The target is a HEAT repeat domain-containing protein from the FCB group: MDNNELIQLIRDKQWDDVIENILSCDDNEVFKFALSQKDCPEIIILDLWQALDPDVRILVAKHPNTPMSVLKSMVHSDNDPKVRRIASKSYHMRRRSD

The starting design is an 89-residue minibinder: MEEEEKEERKKMRRAFRRAKQNLLKIMDILDAEIEDLEEEIMREREEGGEEEEEEMKELKRKLKILEILHRIMEMIMIAMFRIMRRMAQ

Modelled complex:
């Protein structure tokens, strides 16, 4: 599937089609665009939270739909110190805002 | 033939997706147990005592086992990500 088609599916909120095709994409800009959407499904986040590009992982750490256990794993295990710092900030902010 | 291959890939993706959701549930359980053990270790350290040294050893052993299990779940999720990417290529 073409990257532009995938971006259009994201714009159109066709998340079932995005889920089906996003892992066939090698373009981090497509991943970042999906993660910039507030309604990005948890299942896509679970596909992308271990992406090679730390900028993709930073967007995962900031995303409201990212599970708390994923954030905790990123705090302790991510090899990028900026990712760890941002995941820690998100984790603690969510624990407070109950 | 082509339709059959497409359906098999769809089934595999759904199975992997379901497996990742279940691994996350296991990680949530492990995180809760680890947190409880860390709190118990802190409490035992503050109270001290001769008989509590053996209890402290057992608590630390349990914590280490749970941390290893949590790391294994993370490694499985990484492996699943790589496998799904290769199947999509």
């Amino acid at each position: 599937m073409d990257n532009n088609e995938l971006i259009q599916l994201i714009r159109d909120k066709q998340w079932d089609d995005v889920i089906e095709n996003i892992l066939s994409c090698d373009d981090n800009e497509v991943f970042k665009f999906a993660l910039s959407q507030k309604d990005c499904p948890e299942i896509i986040i679970l596909d992308l939270w271990q992406a090679l590009d730390p900028d993709v992982r930073i967007l995962v750490a900031k995303h409201p739909n990212t599970p708390m256990s994923v954030l905790k794993s990123m705090v302790h295990s991510d090899n990028d110190p900026k990712v760890r710092r941002i995941a820690s900030k998100s984790y603690h902010m969510r624990r407070r805002s109950d | 033939m082509e339709e059959e291959e497409k359906e098999e890939r769809k089934k595999m993706r759904r199975a992997f997706r379901r497996a990742k959701q279940n691994l996350l549930k296991i990680m949530d359980i492990l995180d809760a147990e680890i947190e409880d053990l860390e709190e118990e270790i802190m409490r035992e350290r503050e109270e001290g005592g001769e008989e509590e040294e053996e209890e402290m050893k057992e608590l630390k052993r349990k914590l280490k086992i749970l941390e290893i299990l949590h790391r294994i779940m993370e490694m499985i999720m990484i492996a699943m990500f790589r496998i799904m990417r290769r199947m999509a290529q």

The site is mostly helical. The target presents nonpolar side chains (Leu23, Ile43, Leu46, Trp49, Pro67), acidic groups toward one end (Glu20, Asp26, Asp47), and serines and basic groups toward the other (Ser69, Ser73, Lys72, Arg95). The binder lays two helices across this surface. All structures and outcomes here are predictions, with no affinity measurements behind them. Each round mutates the best design so far and is compared with it, and only favored mutations are carried forward.

Round 1 changes binder methionine 84 to leucine, and the calculation has no preference. Either side chain rests against target Leu23 from the second helix, although binder Ala88 loses its contact with that leucine. The two similarly sized nonpolar residues appear interchangeable here.

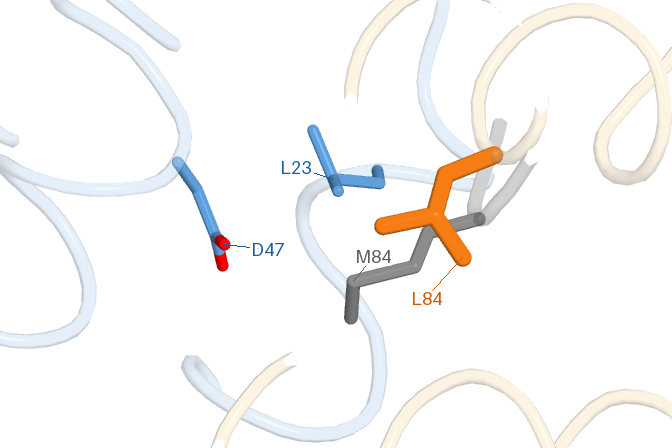
Methionine 84 to leucine near target Leu23 and Asp47, with the old side chain gray, the new one orange and target residues blue. Here and below, any dashes link polar atoms that lie close in one sampled model; the text counts only contacts that most of the models share.

Round 2 combines methionine 27 to arginine, methionine 77 to leucine and glutamine 89 to asparagine. The set is disfavored. Beforehand, binder Met27 grazes target Ser69 and Ser73, Met77 lies against target Trp49, and Gln89 has no lasting contact. The variant cannot be placed reliably on the target, so the cause remains unresolved.

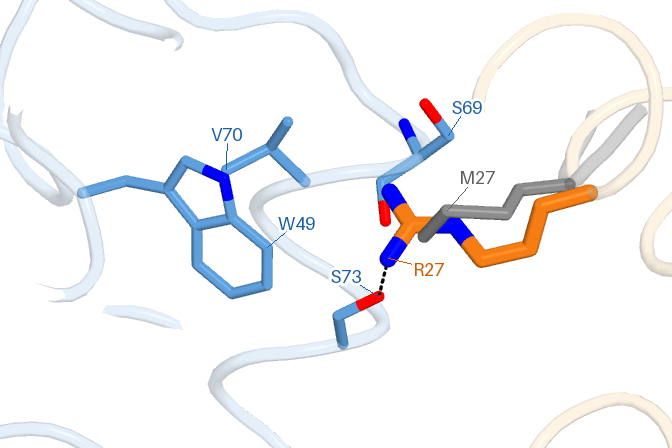
Methionine 27 to arginine, with target Trp49, Ser69, Val70 and Ser73.

Round 3 mutates arginine 13 to methionine, lysine 20 to arginine and alanine 32 to aspartate, all in the first helix. The calculation favors them, giving a new best design so far. Position 13 trades a salt bridge with target Glu20 for nonpolar contact with target Leu23. Position 20 keeps its hydrogen bond to the target's Leu46 backbone and exchanges a salt bridge with target Asp47 for a hydrogen bond to Gln50. Binder Asp32 only brushes target Lys72. Any of these may contribute.

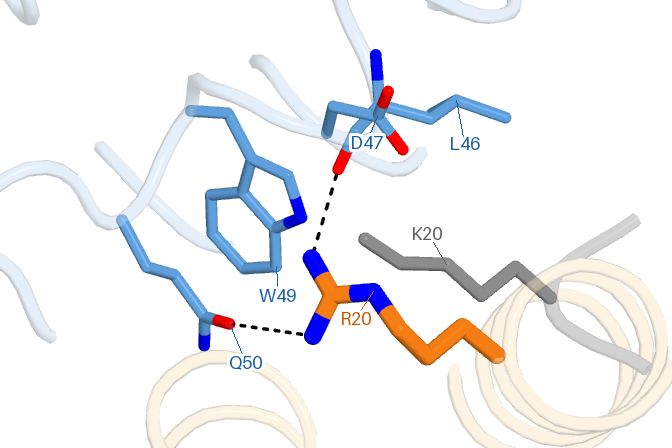
Lysine 20 to arginine, with target Leu46, Asp47, Trp49 and Gln50.

In round 4, glutamate 53 to arginine is neither favored nor disfavored. Neither residue engages the target steadily, which probably explains why reversing the charge matters so little.

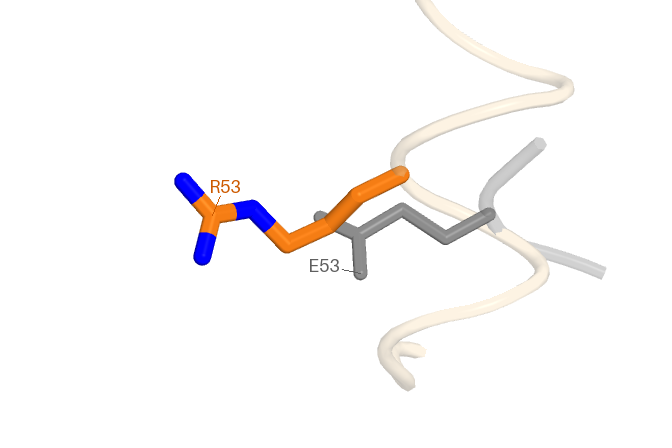
Glutamate 53 to arginine, with no target residue near enough to draw.

Round 5 changes methionine 84 to arginine, which the calculation strongly disfavors. The arginine still touches target Leu23 and adds a salt bridge and a backbone hydrogen bond to target Asp47. However, binder Phe81 leaves that aspartate, and binder Arg85 loses its bond to the target's Leu23 backbone. Since leucine is tolerated, partly burying a charge here may cost more than the new polar contacts return.

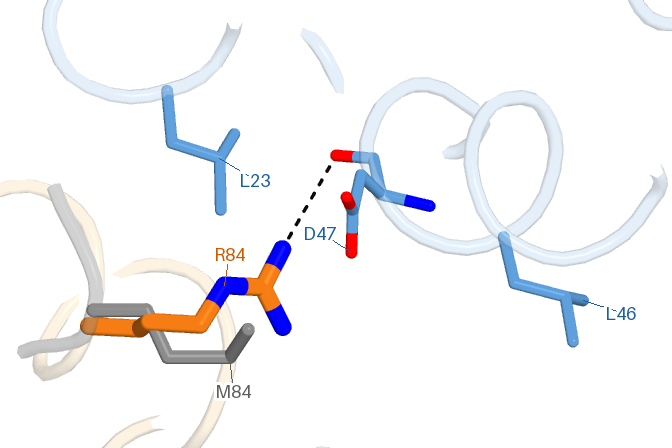
Methionine 84 to arginine, with target Leu23, Leu46 and Asp47.

Round 6 introduces arginine 17 to tyrosine, glutamate 35 to serine and methionine 77 to alanine. Together they are strongly disfavored, and no dependable binding geometry emerges. In the parent, binder Arg17 bonds to the target's Ile19 backbone, lies along its Ile43 and pairs with its Asp47. Binder Glu35 pairs with target Lys72 and Arg95, while Met77 covers target Trp49. The mutations remove charges and nonpolar bulk at once, so their effects cannot be separated.

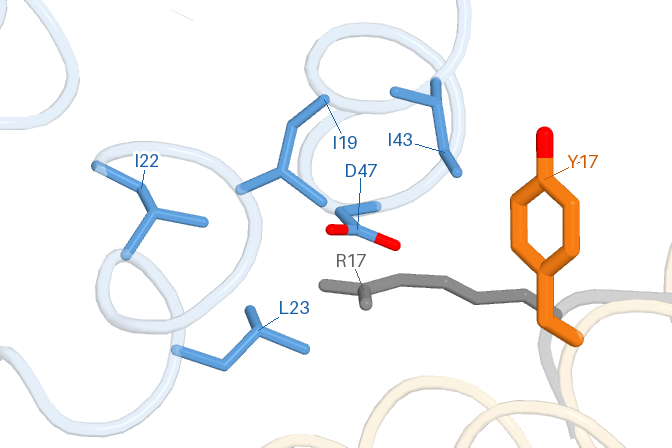
Arginine 17 to tyrosine, overlaid on the earlier design's pose, with target Ile19, Ile43 and Asp47.

Round 7 pairs arginine 17 to glycine with arginine 85 to methionine. The calculation strongly disfavors the pair and finds no convincing placement. Glycine lacks a side chain to reach target Ile43 or Asp47 and tends to destabilize helices. Methionine cannot reproduce binder Arg85's salt bridge with target Asp26 or its hydrogen bonds to the target backbone at Leu23 and Cys25. Either loss could matter.

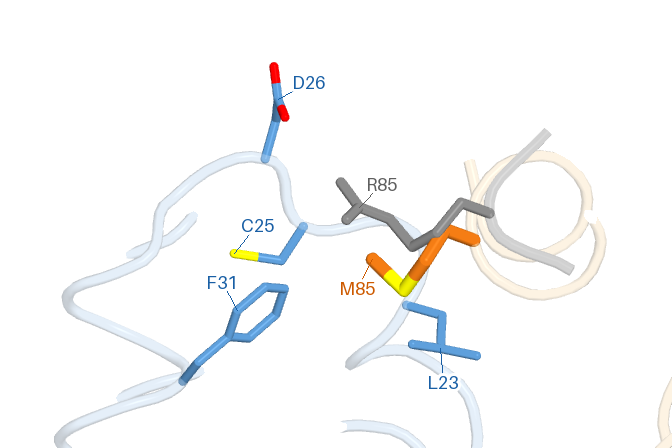
Arginine 85 to methionine, overlaid on the earlier design's pose, with target Leu23, Cys25 and Asp26.

In round 8, glutamate 74 to threonine and alanine 88 to leucine leave the calculation indifferent. Binder Thr74 keeps a hydrogen bond to target Ser77, loses the one to Ser73 and gains a backbone bond with target Gln50. Binder Leu88 meets target Leu23 and Ser24, as alanine does. The contacts seem to rearrange without net benefit.

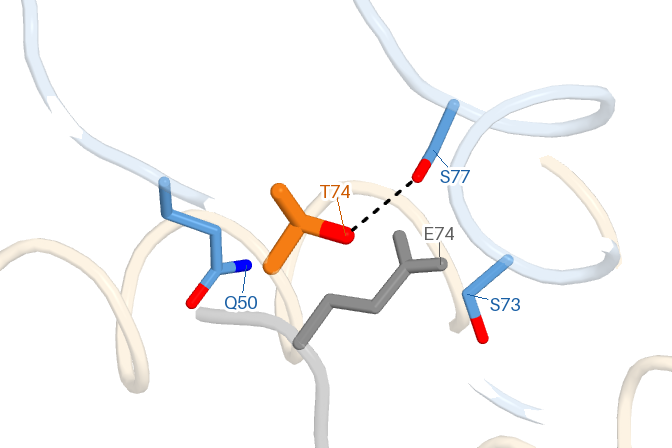
Glutamate 74 to threonine, with target Gln50, Ser73 and Ser77.

Round 9 changes glutamate 35 to alanine, with a neutral result. The salt bridges to target Lys72 and Arg95 disappear, suggesting that they add little, as is common for ion pairs exposed to water. This also points toward position 17 or 77 as the likelier source of the penalty in round 6.

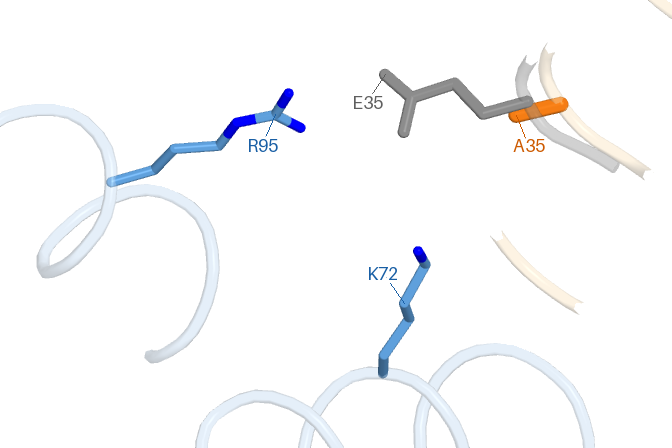
Glutamate 35 to alanine, with target Lys72 and Arg95.

Round 10 combines arginine 17 to leucine, aspartate 31 to asparagine and arginine 85 to lysine, and is strongly disfavored. Binder Leu17 retains contact with target Ile43 but loses the polar links to target Ile19 and Asp47. Binder Asn31 hydrogen-bonds to target Lys72, and Lys85 preserves the salt bridge to target Asp26 while losing the Cys25 backbone bond. The missing charged group at position 17 is a plausible cause, though it is not isolated.

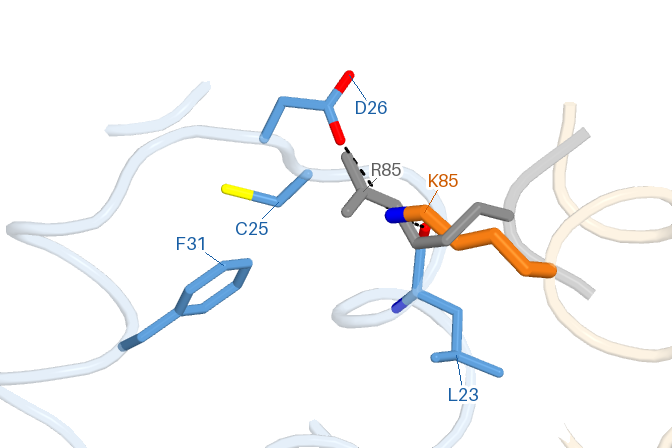
Arginine 85 to lysine, with target Leu23, Cys25 and Asp26.

In round 11, arginine 71 to asparagine makes no appreciable difference to the calculation. The arginine only skims target Ser77 and the asparagine has no stable partner, so there is apparently little to lose.

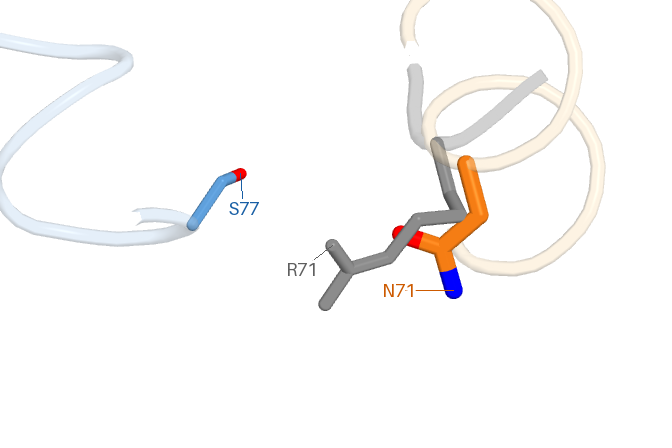
Arginine 71 to asparagine, with target Ser77.

Round 12 mutates isoleucine 78 to histidine, which comes out level with the best design so far. Histidine stays against target Gln50 and adds a backbone hydrogen bond with it. Binder Arg85 meanwhile loses its bonds to the target backbone, perhaps offsetting the gain.

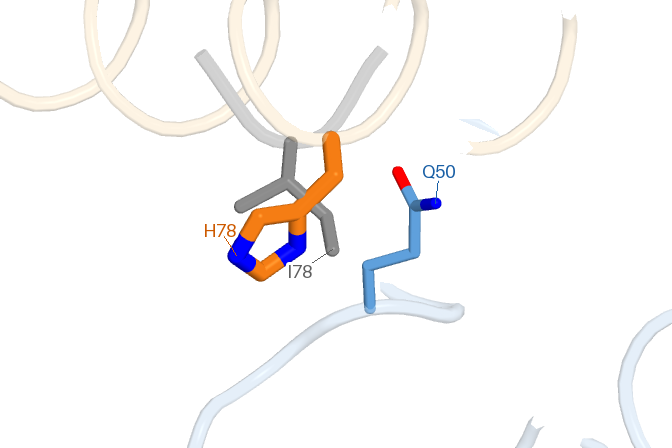
Isoleucine 78 to histidine, with target Gln50.

Round 13 changes leucine 24 to valine, which is favored by the calculation and retained. Valine keeps the contacts with target Leu46 and Val70 and adds Pro67. Nearby, binder Met27 settles against target Ser69, and binder Asp28 bonds to that serine's backbone. Farther off, binder Arg14 pairs with target Glu20. The shorter side chain may let the first helix seat more closely.

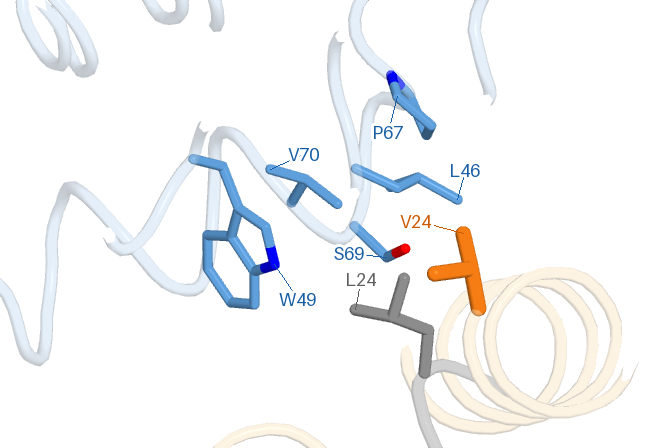
Leucine 24 to valine, with target Leu46, Pro67, Ser69 and Val70.

Round 14 introduces arginine 20 to proline, valine 24 to leucine and glutamate 74 to histidine. The calculation strongly disfavors this combination. Position 20 loses its bond to the target's Leu46 backbone, and binder Leu24 shifts toward target Trp49 and Ser69. Binder His74 gives up hydrogen bonds to target Ser73 and Ser77 for one to Gln50. Proline within a helix is a likely liability, but the round also reverses a favored mutation.

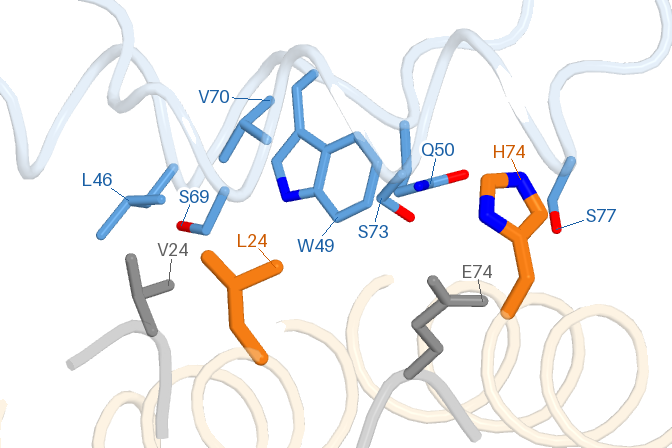
Valine 24 to leucine and glutamate 74 to histidine, with target Leu46, Trp49, Gln50, Ser69 and Ser77.

In round 15, lysine 10 to arginine and methionine 77 to isoleucine are favored together, and both carry forward. Position 10 remains in marginal contact with target Glu20, and position 77 stays on target Trp49, so their own contacts do not explain the gain. The effect may be indirect, since binder Arg20 now bonds to the target's Ile43 backbone and lies against its Leu46 and Asp47.

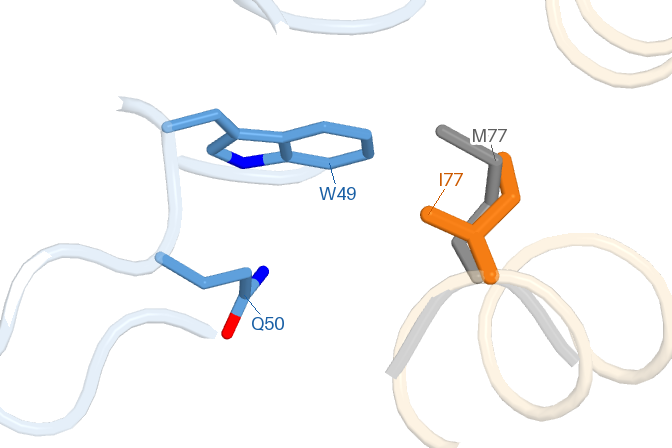
Methionine 77 to isoleucine, with target Trp49 and Gln50.

Round 16 pairs arginine 20 to asparagine with phenylalanine 81 to glycine, and the result is disfavored. The shorter asparagine scarcely reaches target Leu46, forfeiting the backbone bonds and the salt bridge with target Asp47. Glycine abandons target Gln50, though binder Ile78 picks up that contact. Lost reach at either position could account for the penalty.

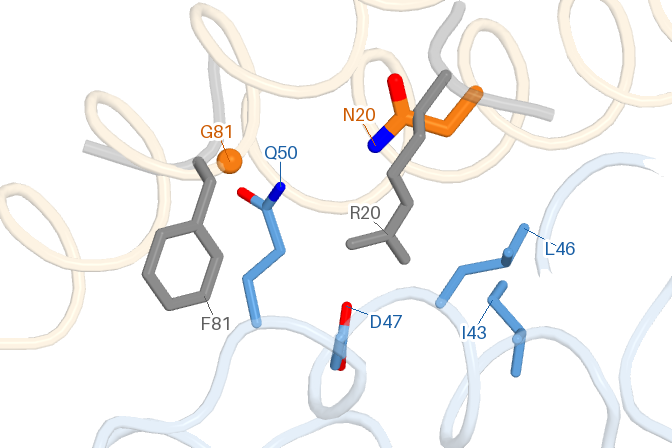
Arginine 20 to asparagine and phenylalanine 81 to glycine, with target Ile43, Leu46, Asp47 and Gln50.

Round 17 changes histidine 70 to phenylalanine. The calculation favors it, and it is kept. Whereas histidine hardly meets target Ser69, phenylalanine rests on both Ser69 and Lys72. Binder Asp31 gains contacts with target Lys72 and Tyr91, while binder Glu35 loses its salt bridge to target Arg95. A nonpolar ring may better suit the hydrocarbon stretch of the lysine side chain.

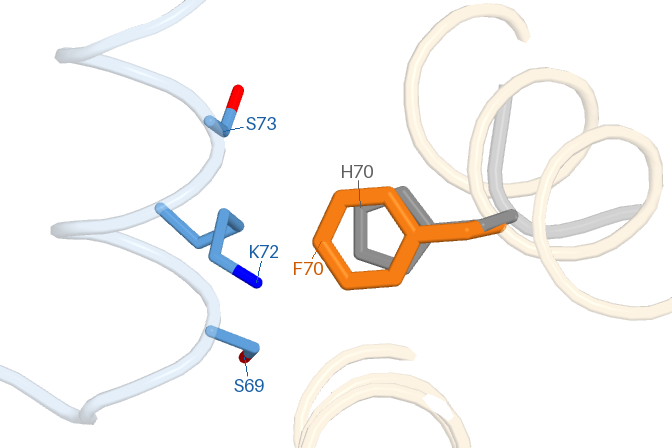
Histidine 70 to phenylalanine, with target Ser69, Lys72 and Ser73.

The best design overall carries Arg10, Met13, Arg20, Val24, Asp32, Phe70 and Ile77, and the calculation strongly favors it over the start. Its sequence is: MEEEEKEERRKMMRAFRRARQNLVKIMDILDDEIEDLEEEIMREREEGGEEEEEEMKELKRKLKILEILFRIMEMIIIAMFRIMRRMAQ

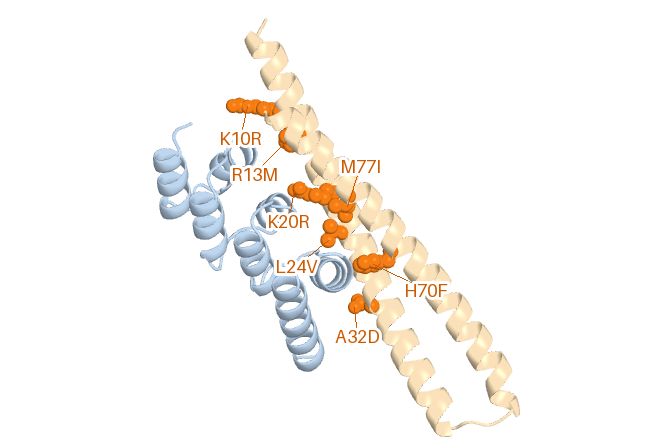
The whole final complex, with the target pale blue, the binder pale orange and side chains that differ from the start as orange spheres.

In this confidently modelled interface, the predictions favor binder arginines at 17 and 20, long enough to lie across target Ile43 and Leu46 while reaching the target's backbone and Asp47. That evidence comes only from combined mutations. Single mutations support a compact nonpolar Val24 against target Leu46 and Pro67, and an aromatic Phe70 against target Ser69 and Lys72. Nonpolar Met13 on target Leu23 and Ile77 on target Trp49 each belong to a favored combination, whereas positions 35, 53, 71 and 78 tolerate the single substitutions tried. The predictions argue against arginine at 84, where methionine or leucine serves, and, less directly, against replacing the arginines at 17 and 20 or putting proline or glycine in the binder's contacting helices.